The target was the glycerol uptake operon antiterminator regulatory protein from Bacillales.

Target sequence: MSFEGQSILPAVRSMKDFDKMLKTSFQYGVFLDLHVGMLKSVFDYAKKEKRNMFLHLDLIHGLSSDEYATEYICQEIKPYGIISTKGSVIKKARQRGIYATQRIFVIDSSAMKRSIELIHKTDPDYIEVLPGVVPKIIREIGEKTGKPIFAGGLIDTVEEVEASLEAGATAITTSNLDLWKYYDRKNLNN

Starting minibinder sequence: DDDDEEDREIMEQMRALVKILLRRAYARGNEERIRELEKLLEQVERYLDGGDGDFDEIFREVLKFL

Modelled complex:
């Protein structure tokens, strides 16, 4: 099973929040809102702590989200995977053998159609769908692409998480600490 | 070339997303959020109309609302 049964991918926006993730049993997560100067040390730390972290390339301060930045990241930073809205980033990550997550925004039927076309062109390992609160959209993307789906954005309750998982999402990306606590296997008893 | 077309397509998606976020902000009466999103929509529109603007800066600003 993908992510060893982990239903939540902590979306980590600061090192303070990474320290909180380290107190959980989550093995996989996402770094975002970092700046270029901290990437090496942050990923060295994550590897020391045995965490498999995706890097959201679109939100790195000081680094353009393009194929050259992707080359650098794959060669020097070596994240578990990359997430991006940009198709050129996804194609480059695939060429370099790094897990590639295509981020898409599905706000109406036109966006759905264009997103499906993009996914066919870039052939990502994963899809991240935003906003992640619409189960119908998750189902349709899964049916039309056959790709595993991360659902993210605007998910605030256990009920919303469960609905997205039932619709076929592989995992929910969230920075909501209450959701981290609820889904943390360390807090789950027998 | 291909990068420019992709950037424009992404920015069109950002325009649509900002408009959705604006409708939600109006429905909730969030005056500060409305002002922020209206300013951001202007930046997106100027970019799409062939005006000045940094794609990466605008894109990151939109994503902060997610």
């Amino acid at each position: 099973m993908s992510f060893e049964g982990q239903s939540i991918l902590p979306a980590v926006r600061s090192m303070k929040d990474f320290d909180k993730m380290l107190k959980t049993s989550f093995q996989y997560g996402v770094f975002l809102d970092l700046h270029v100067g901290m990437l090496k040390s942050v990923f060295d730390y994550a590897k020391k702590e045995k965490r498999n972290m995706f890097l959201h390339l679109d939100l790195i301060h000081g680094l353009s989200s393009d194929e050259y930045a992707t080359e650098y990241i794959c060669q020097e930073i070596k994240p578990y995977g990359i997430i991006s809205t940009k198709g050129s980033v996804i194609k480059k990550a695939r060429q370099r053998g790094i897990y590639a997550t295509q981020r898409i925004f599905v706000i109406d039927s036109s966006a759905m159609k264009r997103s499906i076309e993009l996914i066919h062109k870039t052939d990502p390992d994963y899809i991240e769908v935003l906003p992640g609160v619409v189960p119908k959209i998750i189902r349709e993307i899964g049916e039309k692409t056959g790709k595993p789906i991360f659902a993210g954005g605007l998910i605030d309750t256990v009920e919303e998480v469960e609905a997205s998982l039932e619709a076929g999402a592989t995992a929910i990306t969230t920075s909501n600490l209450d959701l981290w606590k609820y889904y943390d296997r360390k807090n789950l008893n027998n | 070339d291909d990068d420019d077309e992709e950037d424009r397509e992404i920015m069109e998606q950002m325009r649509a997303l900002v408009k959705i976020l604006l409708r939600r902000a109006y429905a909730r009466g969030n005056e500060e959020r409305i002002r922020e999103l209206e300013k951001l929509l202007e930046q997106v529109e100027r970019y799409l109309d062939g005006g000045d603007g940094d794609f990466d800066e605008i894109f990151r600003e939109v994503l902060k609302f997610l």

All structures and changes in binding described here were computational predictions, and none was checked by experiment.

Round 1 combined three binder mutations: F to T at position 59, L to W at position 63 and L to W at position 66. Predicted affinity stayed about level, and the parent sequence was kept. In helix 3, T59 gave up the phenylalanine's contact with target D58, while W63 added target R103 and L130 to L59 and F105. The terminal W66 reached beyond target L130 to G152 and G153, but binder E9 lost its salt bridge to target R114. Gains and losses may have cancelled.

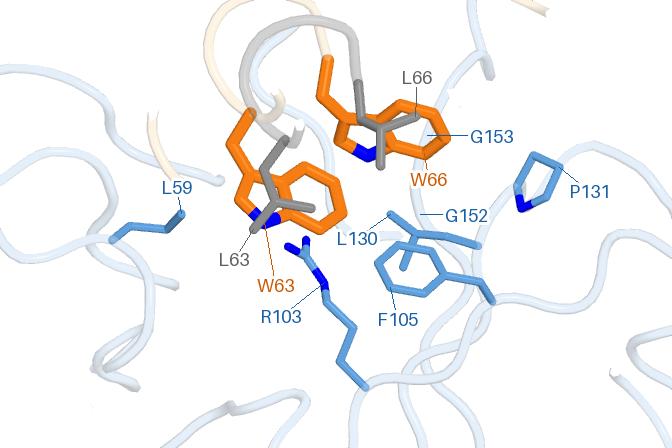
L to W at positions 63 and 66, with old side chains in gray, new ones in orange and target residues, including R103, F105 and L130, in blue. These views use one predicted model apiece and draw its polar contacts as dashes; some don't hold up in repeat predictions, and the text doesn't count them.

Round 2 changed L to D at position 63, which was predicted to strengthen binding. The leucine had rested against target L59 and F105. The aspartate kept the L59 contact, formed salt bridges with target R13 and R103, and hydrogen-bonded to R13 through its backbone. Binder Q13 also met target F105. A negative charge probably suited these arginines better than a hydrocarbon did. This design became the parent sequence.

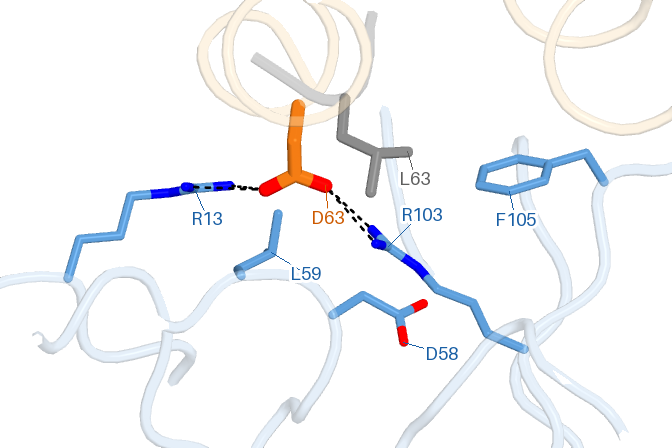
L to D at position 63, beside target R13, L59, R103 and F105.

In round 3, L to N at position 21 left predicted affinity essentially unchanged and was not kept. Both side chains lay against target L154 from helix 1, suggesting that this contact did not strictly require a hydrophobic residue.

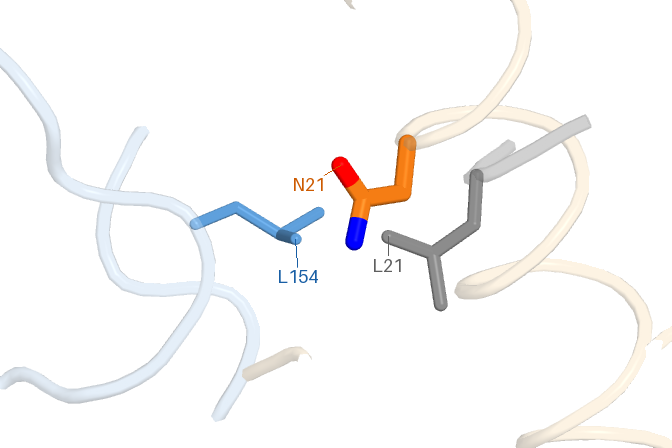
L to N at position 21, next to target L154.

Round 4 tried D to P at position 63, and predicted affinity decreased. Proline still touched target L59, but the salt bridges to R13 and R103 and the hydrogen bond to R13 disappeared. New contacts from binder L66 to target G153 and L154 apparently could not replace the charge pairing, so D63 stayed.

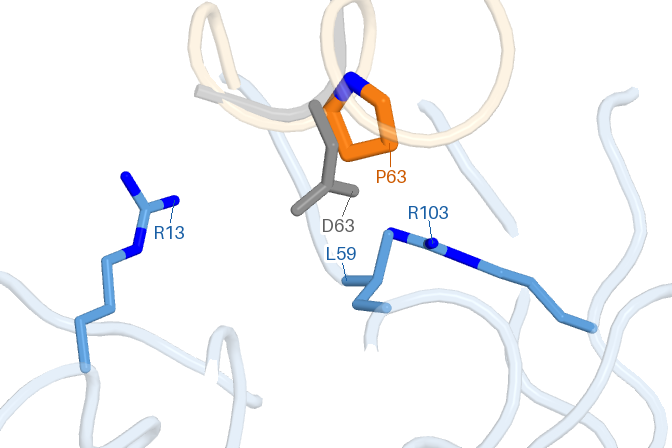
D to P at position 63, with target R13, L59 and R103.

Round 5, E to D at position 6, had little effect on predicted binding. In helix 1, the glutamate had touched target K86 and hydrogen-bonded to the backbone of G87, whereas the shorter aspartate made no lasting contact. Either those interactions mattered little, or new ones compensated, with binder I10 reaching target F105 and binder I20 reaching target L154. The parent sequence was retained.

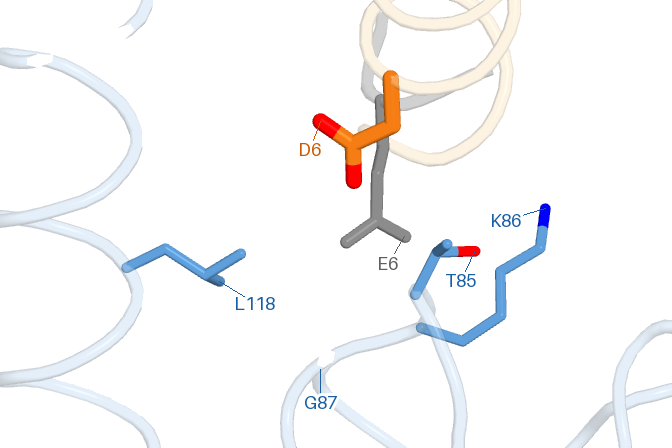
E to D at position 6, near target T85, K86 and G87.

Round 6 brought together D to S at position 7, E to Q at position 9 and R to H at position 60. Expected affinity was about the same, and none was carried forward. S7 lost the salt bridge to target K86, and Q9 lay against target R114 without the former charge pairing. H60 settled against target L59 and H61, which the arginine had only grazed. The helix 1 salt bridges may have been dispensable, although H60 could have masked their loss.

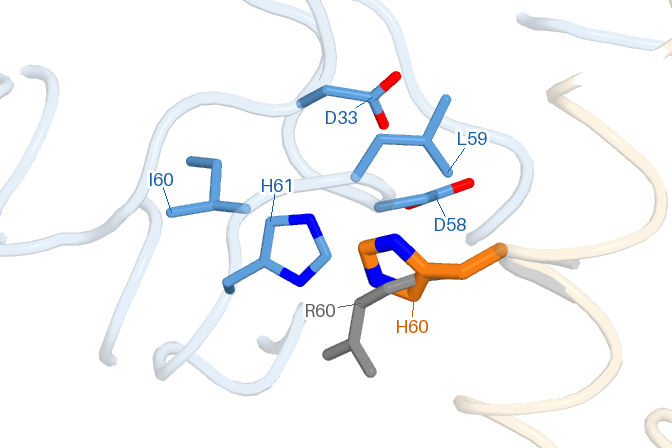
R to H at position 60, near target D58, L59 and H61.

With F to Y at position 59 in round 7, predicted affinity increased. The ring kept its contacts with target D58, L59, T85 and F105, and the residue now also hydrogen-bonded to D58 and R103. Binder I10 gained contacts with target T85 and F105 as well. The added hydroxyl plausibly satisfied polar groups bordering the ring without sacrificing packing. Y59 joined D63 in the parent sequence.

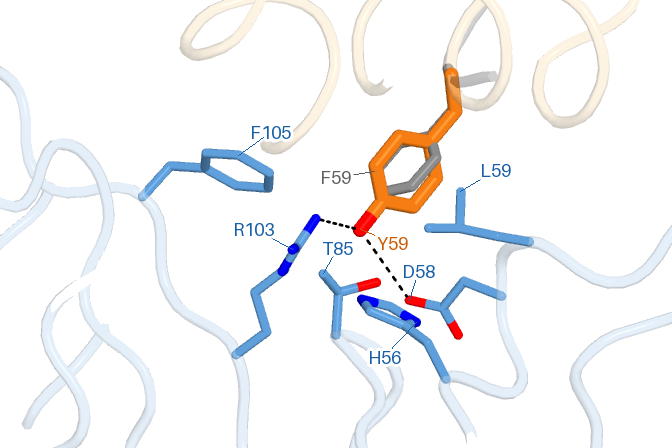
F to Y at position 59, among target D58, L59, T85, R103 and F105.

Round 8 changed E to L at position 12, with no appreciable shift in predicted affinity. Neither residue at this helix 1 site engaged the target steadily, so the added hydrophobic surface had no partner there. The mutation was dropped.

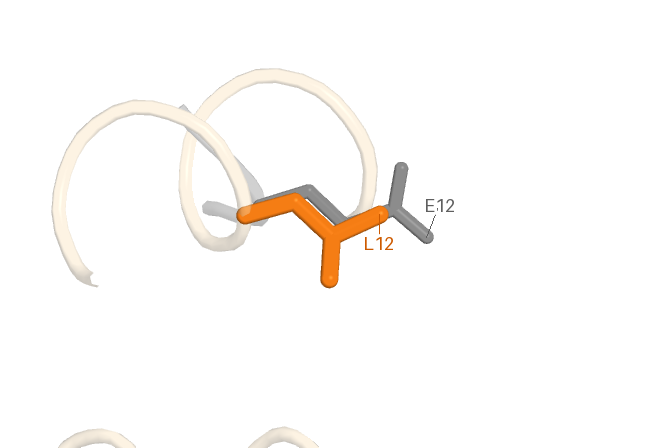
E to L at position 12, with no target residue close enough to draw.

In round 9, D to A at position 4 was predicted to leave binding much as it was. This site near the start of helix 1 had no persistent target contact with or without its charge, and the parent sequence kept D4.

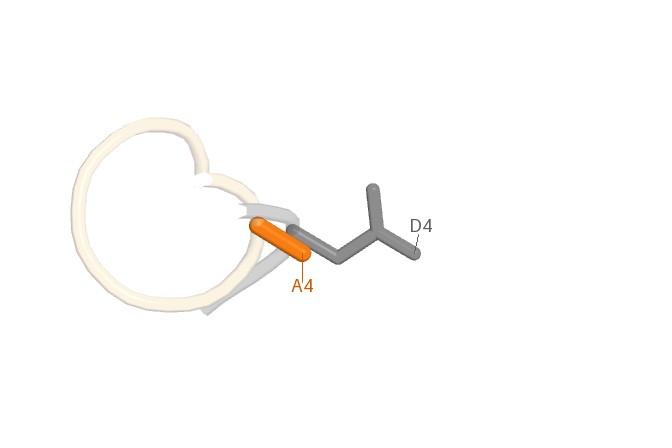
D to A at position 4, with no target residue in drawing range.

Round 10 tested R to A at position 23, and predicted affinity held steady. Neither side chain made a stable contact from helix 1. Elsewhere, binder L17 gained a contact with target L154, while binder E6 lost its hydrogen bond to target G87. The mutation was not adopted.

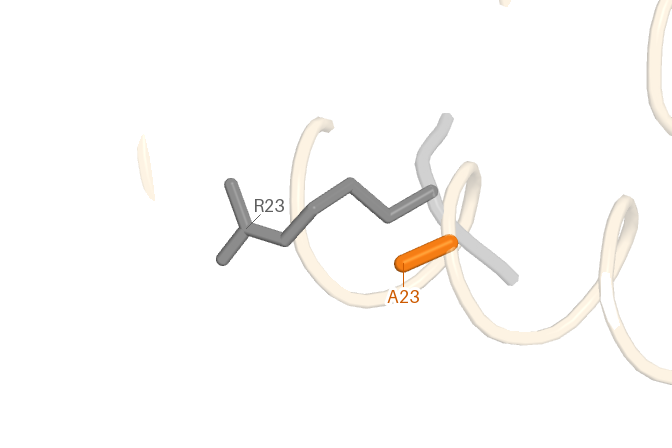
R to A at position 23, with no target residue near enough to show.

Round 11, Y to W at position 59, was expected to reduce affinity sharply. Tryptophan still contacted target D58, L59, T85 and F105 but lacked the hydrogen bonds to D58 and R103. Binder I10 also lost target T85, and binder R60 lost a hydrogen bond to target H61. Beyond removing the hydroxyl, the bulkier ring may have disturbed its neighbors. Y59 stayed.

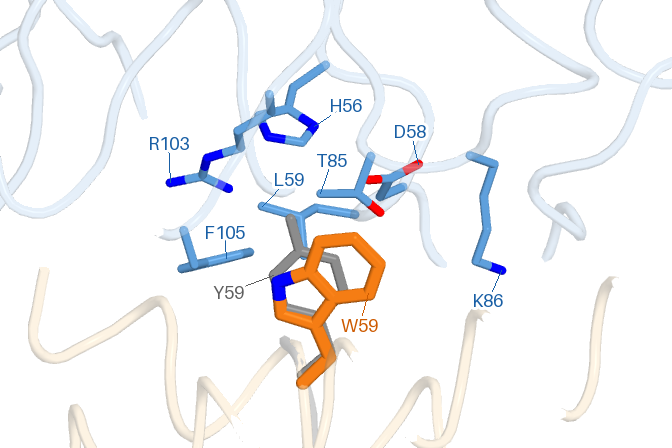
Y to W at position 59, among target D58, L59, T85, R103 and F105.

Round 12 tried Y to V at position 59, which was predicted to weaken binding. The small, branched valine only brushed target L59, giving up the ring's packing and the hydrogen bonds. Binder I10 and F55 picked up target K86, but I10 lost target F105 and binder L17 lost target P131. The penalty was milder than with tryptophan, suggesting that underfilling this site cost less than overfilling it. The parent sequence again kept Y59.

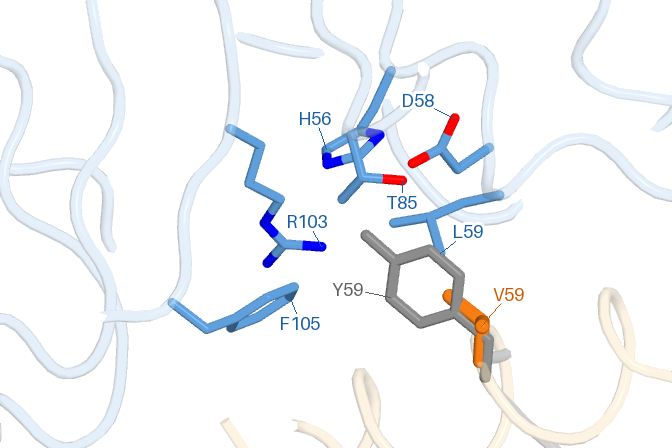
Y to V at position 59, with target D58, L59, R103 and F105.

Round 13 combined E to H at position 6, L to M at position 17 and D to A at position 56. Together they were expected to enhance affinity, and all entered the parent sequence. H6 hydrogen-bonded to the backbone of target T85, replacing contacts with K86 and G87. In helix 1, M17 kept target F105 and P131 and exchanged I107 for L130 and L154, while binder Q13 gained target A111. Position 56, in helix 3, had no steady contact before or after. Flexible methionine may have fitted the hydrophobic patch better, but no mutation was tested alone, so none could be given the credit.

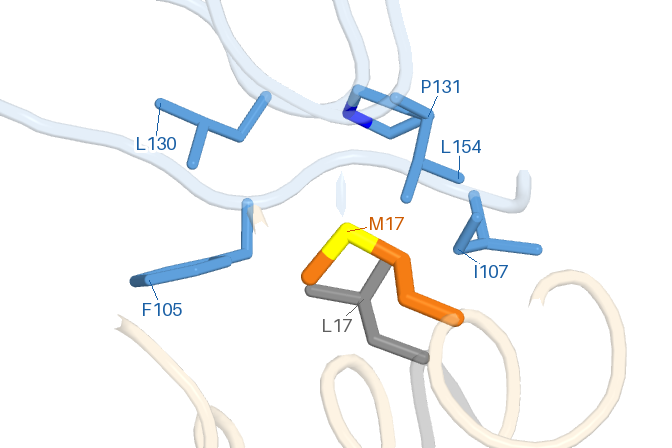
L to M at position 17, with target F105, I107, L130, P131 and L154.

Round 14 introduced L to I at position 21, Y to F at position 59 and L to I at position 66. Predicted affinity decreased, and the parent sequence stood. I21 still touched target L154, and I66 kept the contact with target L130 and the backbone hydrogen bond to L154 while adding packing against L154. F59 lost the hydrogen bond to target R103 and the contact with T85. The missing hydroxyl was the likeliest cause, in line with round 7, though the isoleucines could have contributed.

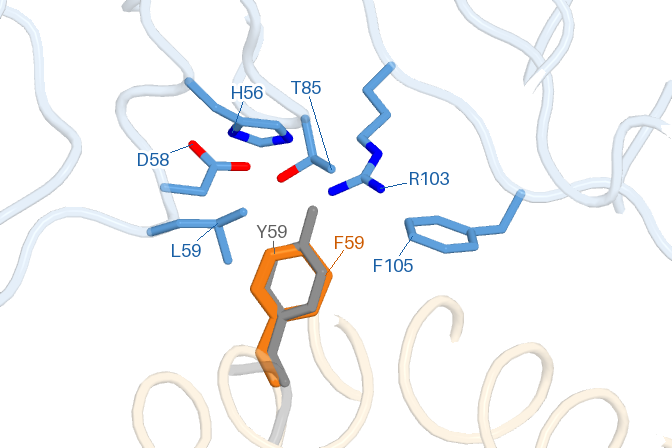
Y to F at position 59, near target D58, T85, R103 and F105.

Round 15 repeated D to A at position 4 on the newer parent sequence, and predicted affinity hardly moved. The site still had no regular partner on the target, and the mutation was set aside.

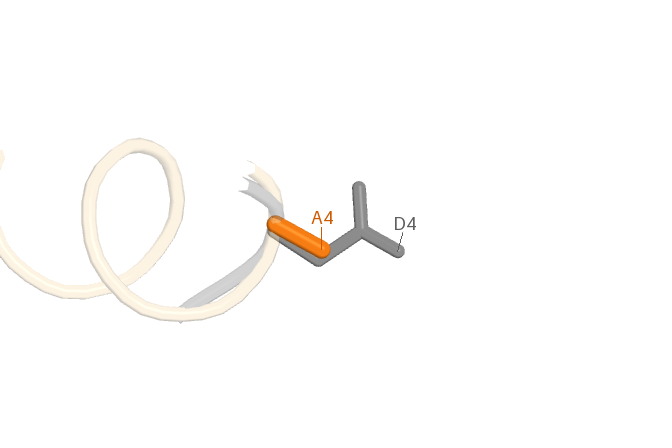
D to A at position 4, with no target residue close enough to appear.

Round 16 revisited E to L at position 12, which was predicted to be roughly neutral for binding. Neither residue held a target contact, and the loss of binder Q13's contact with target A111 carried no evident cost. E12 was retained.

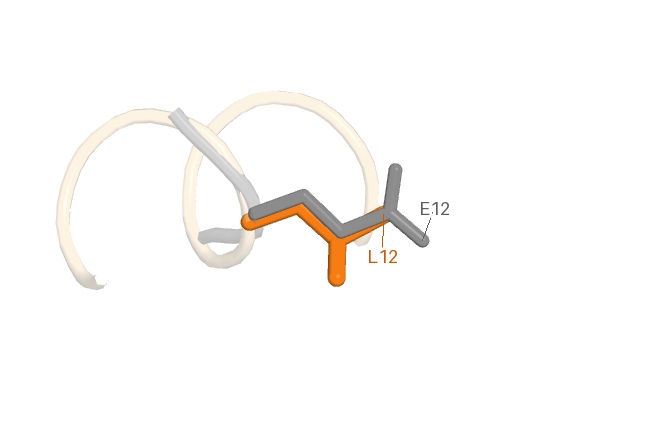
E to L at position 12, with no target residue within drawing distance.

The best design came from round 13 and was predicted to bind far more strongly than the start. It carried E to H at position 6, L to M at position 17, D to A at position 56, F to Y at position 59 and L to D at position 63.

Final sequence: DDDDEHDREIMEQMRAMVKILLRRAYARGNEERIRELEKLLEQVERYLDGGDGDFAEIYREVDKFL

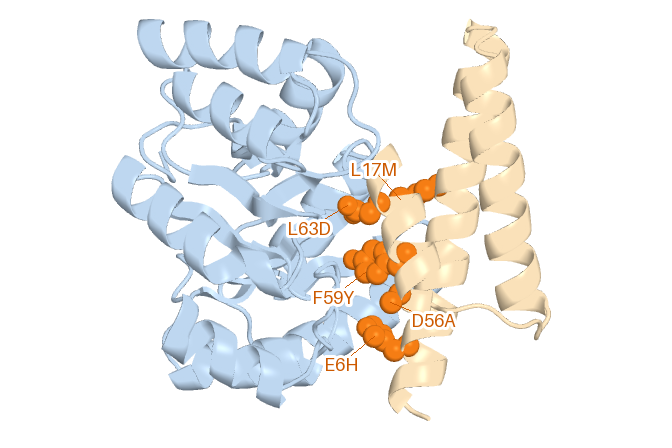
The whole final complex, with the target in pale blue, the binder in pale orange and side chains that differ from the start as orange spheres.

The predictions most clearly favored two residues on binder helix 3: an aspartate at position 63 to pair with target R13 and R103, and a tyrosine at position 59 to pack among target D58, L59, T85 and F105 while hydrogen-bonding to R103. On helix 1, nonpolar I10, M14, A16, M17, I20 and L21 covered the target surface around F105, I107, L130, P131 and L154, although M17 was favored only as part of a set with H6 and A56. Binder R24 formed salt bridges with target D156 and E160, and binder R28 with D156, but neither was varied.

The changes to avoid, by these predictions, were proline at position 63, tryptophan or valine at position 59, and loss of the tyrosine's hydroxyl. Mutations at binder positions 4, 12 and 23, which made no steady contact with the target, offered no predicted gain.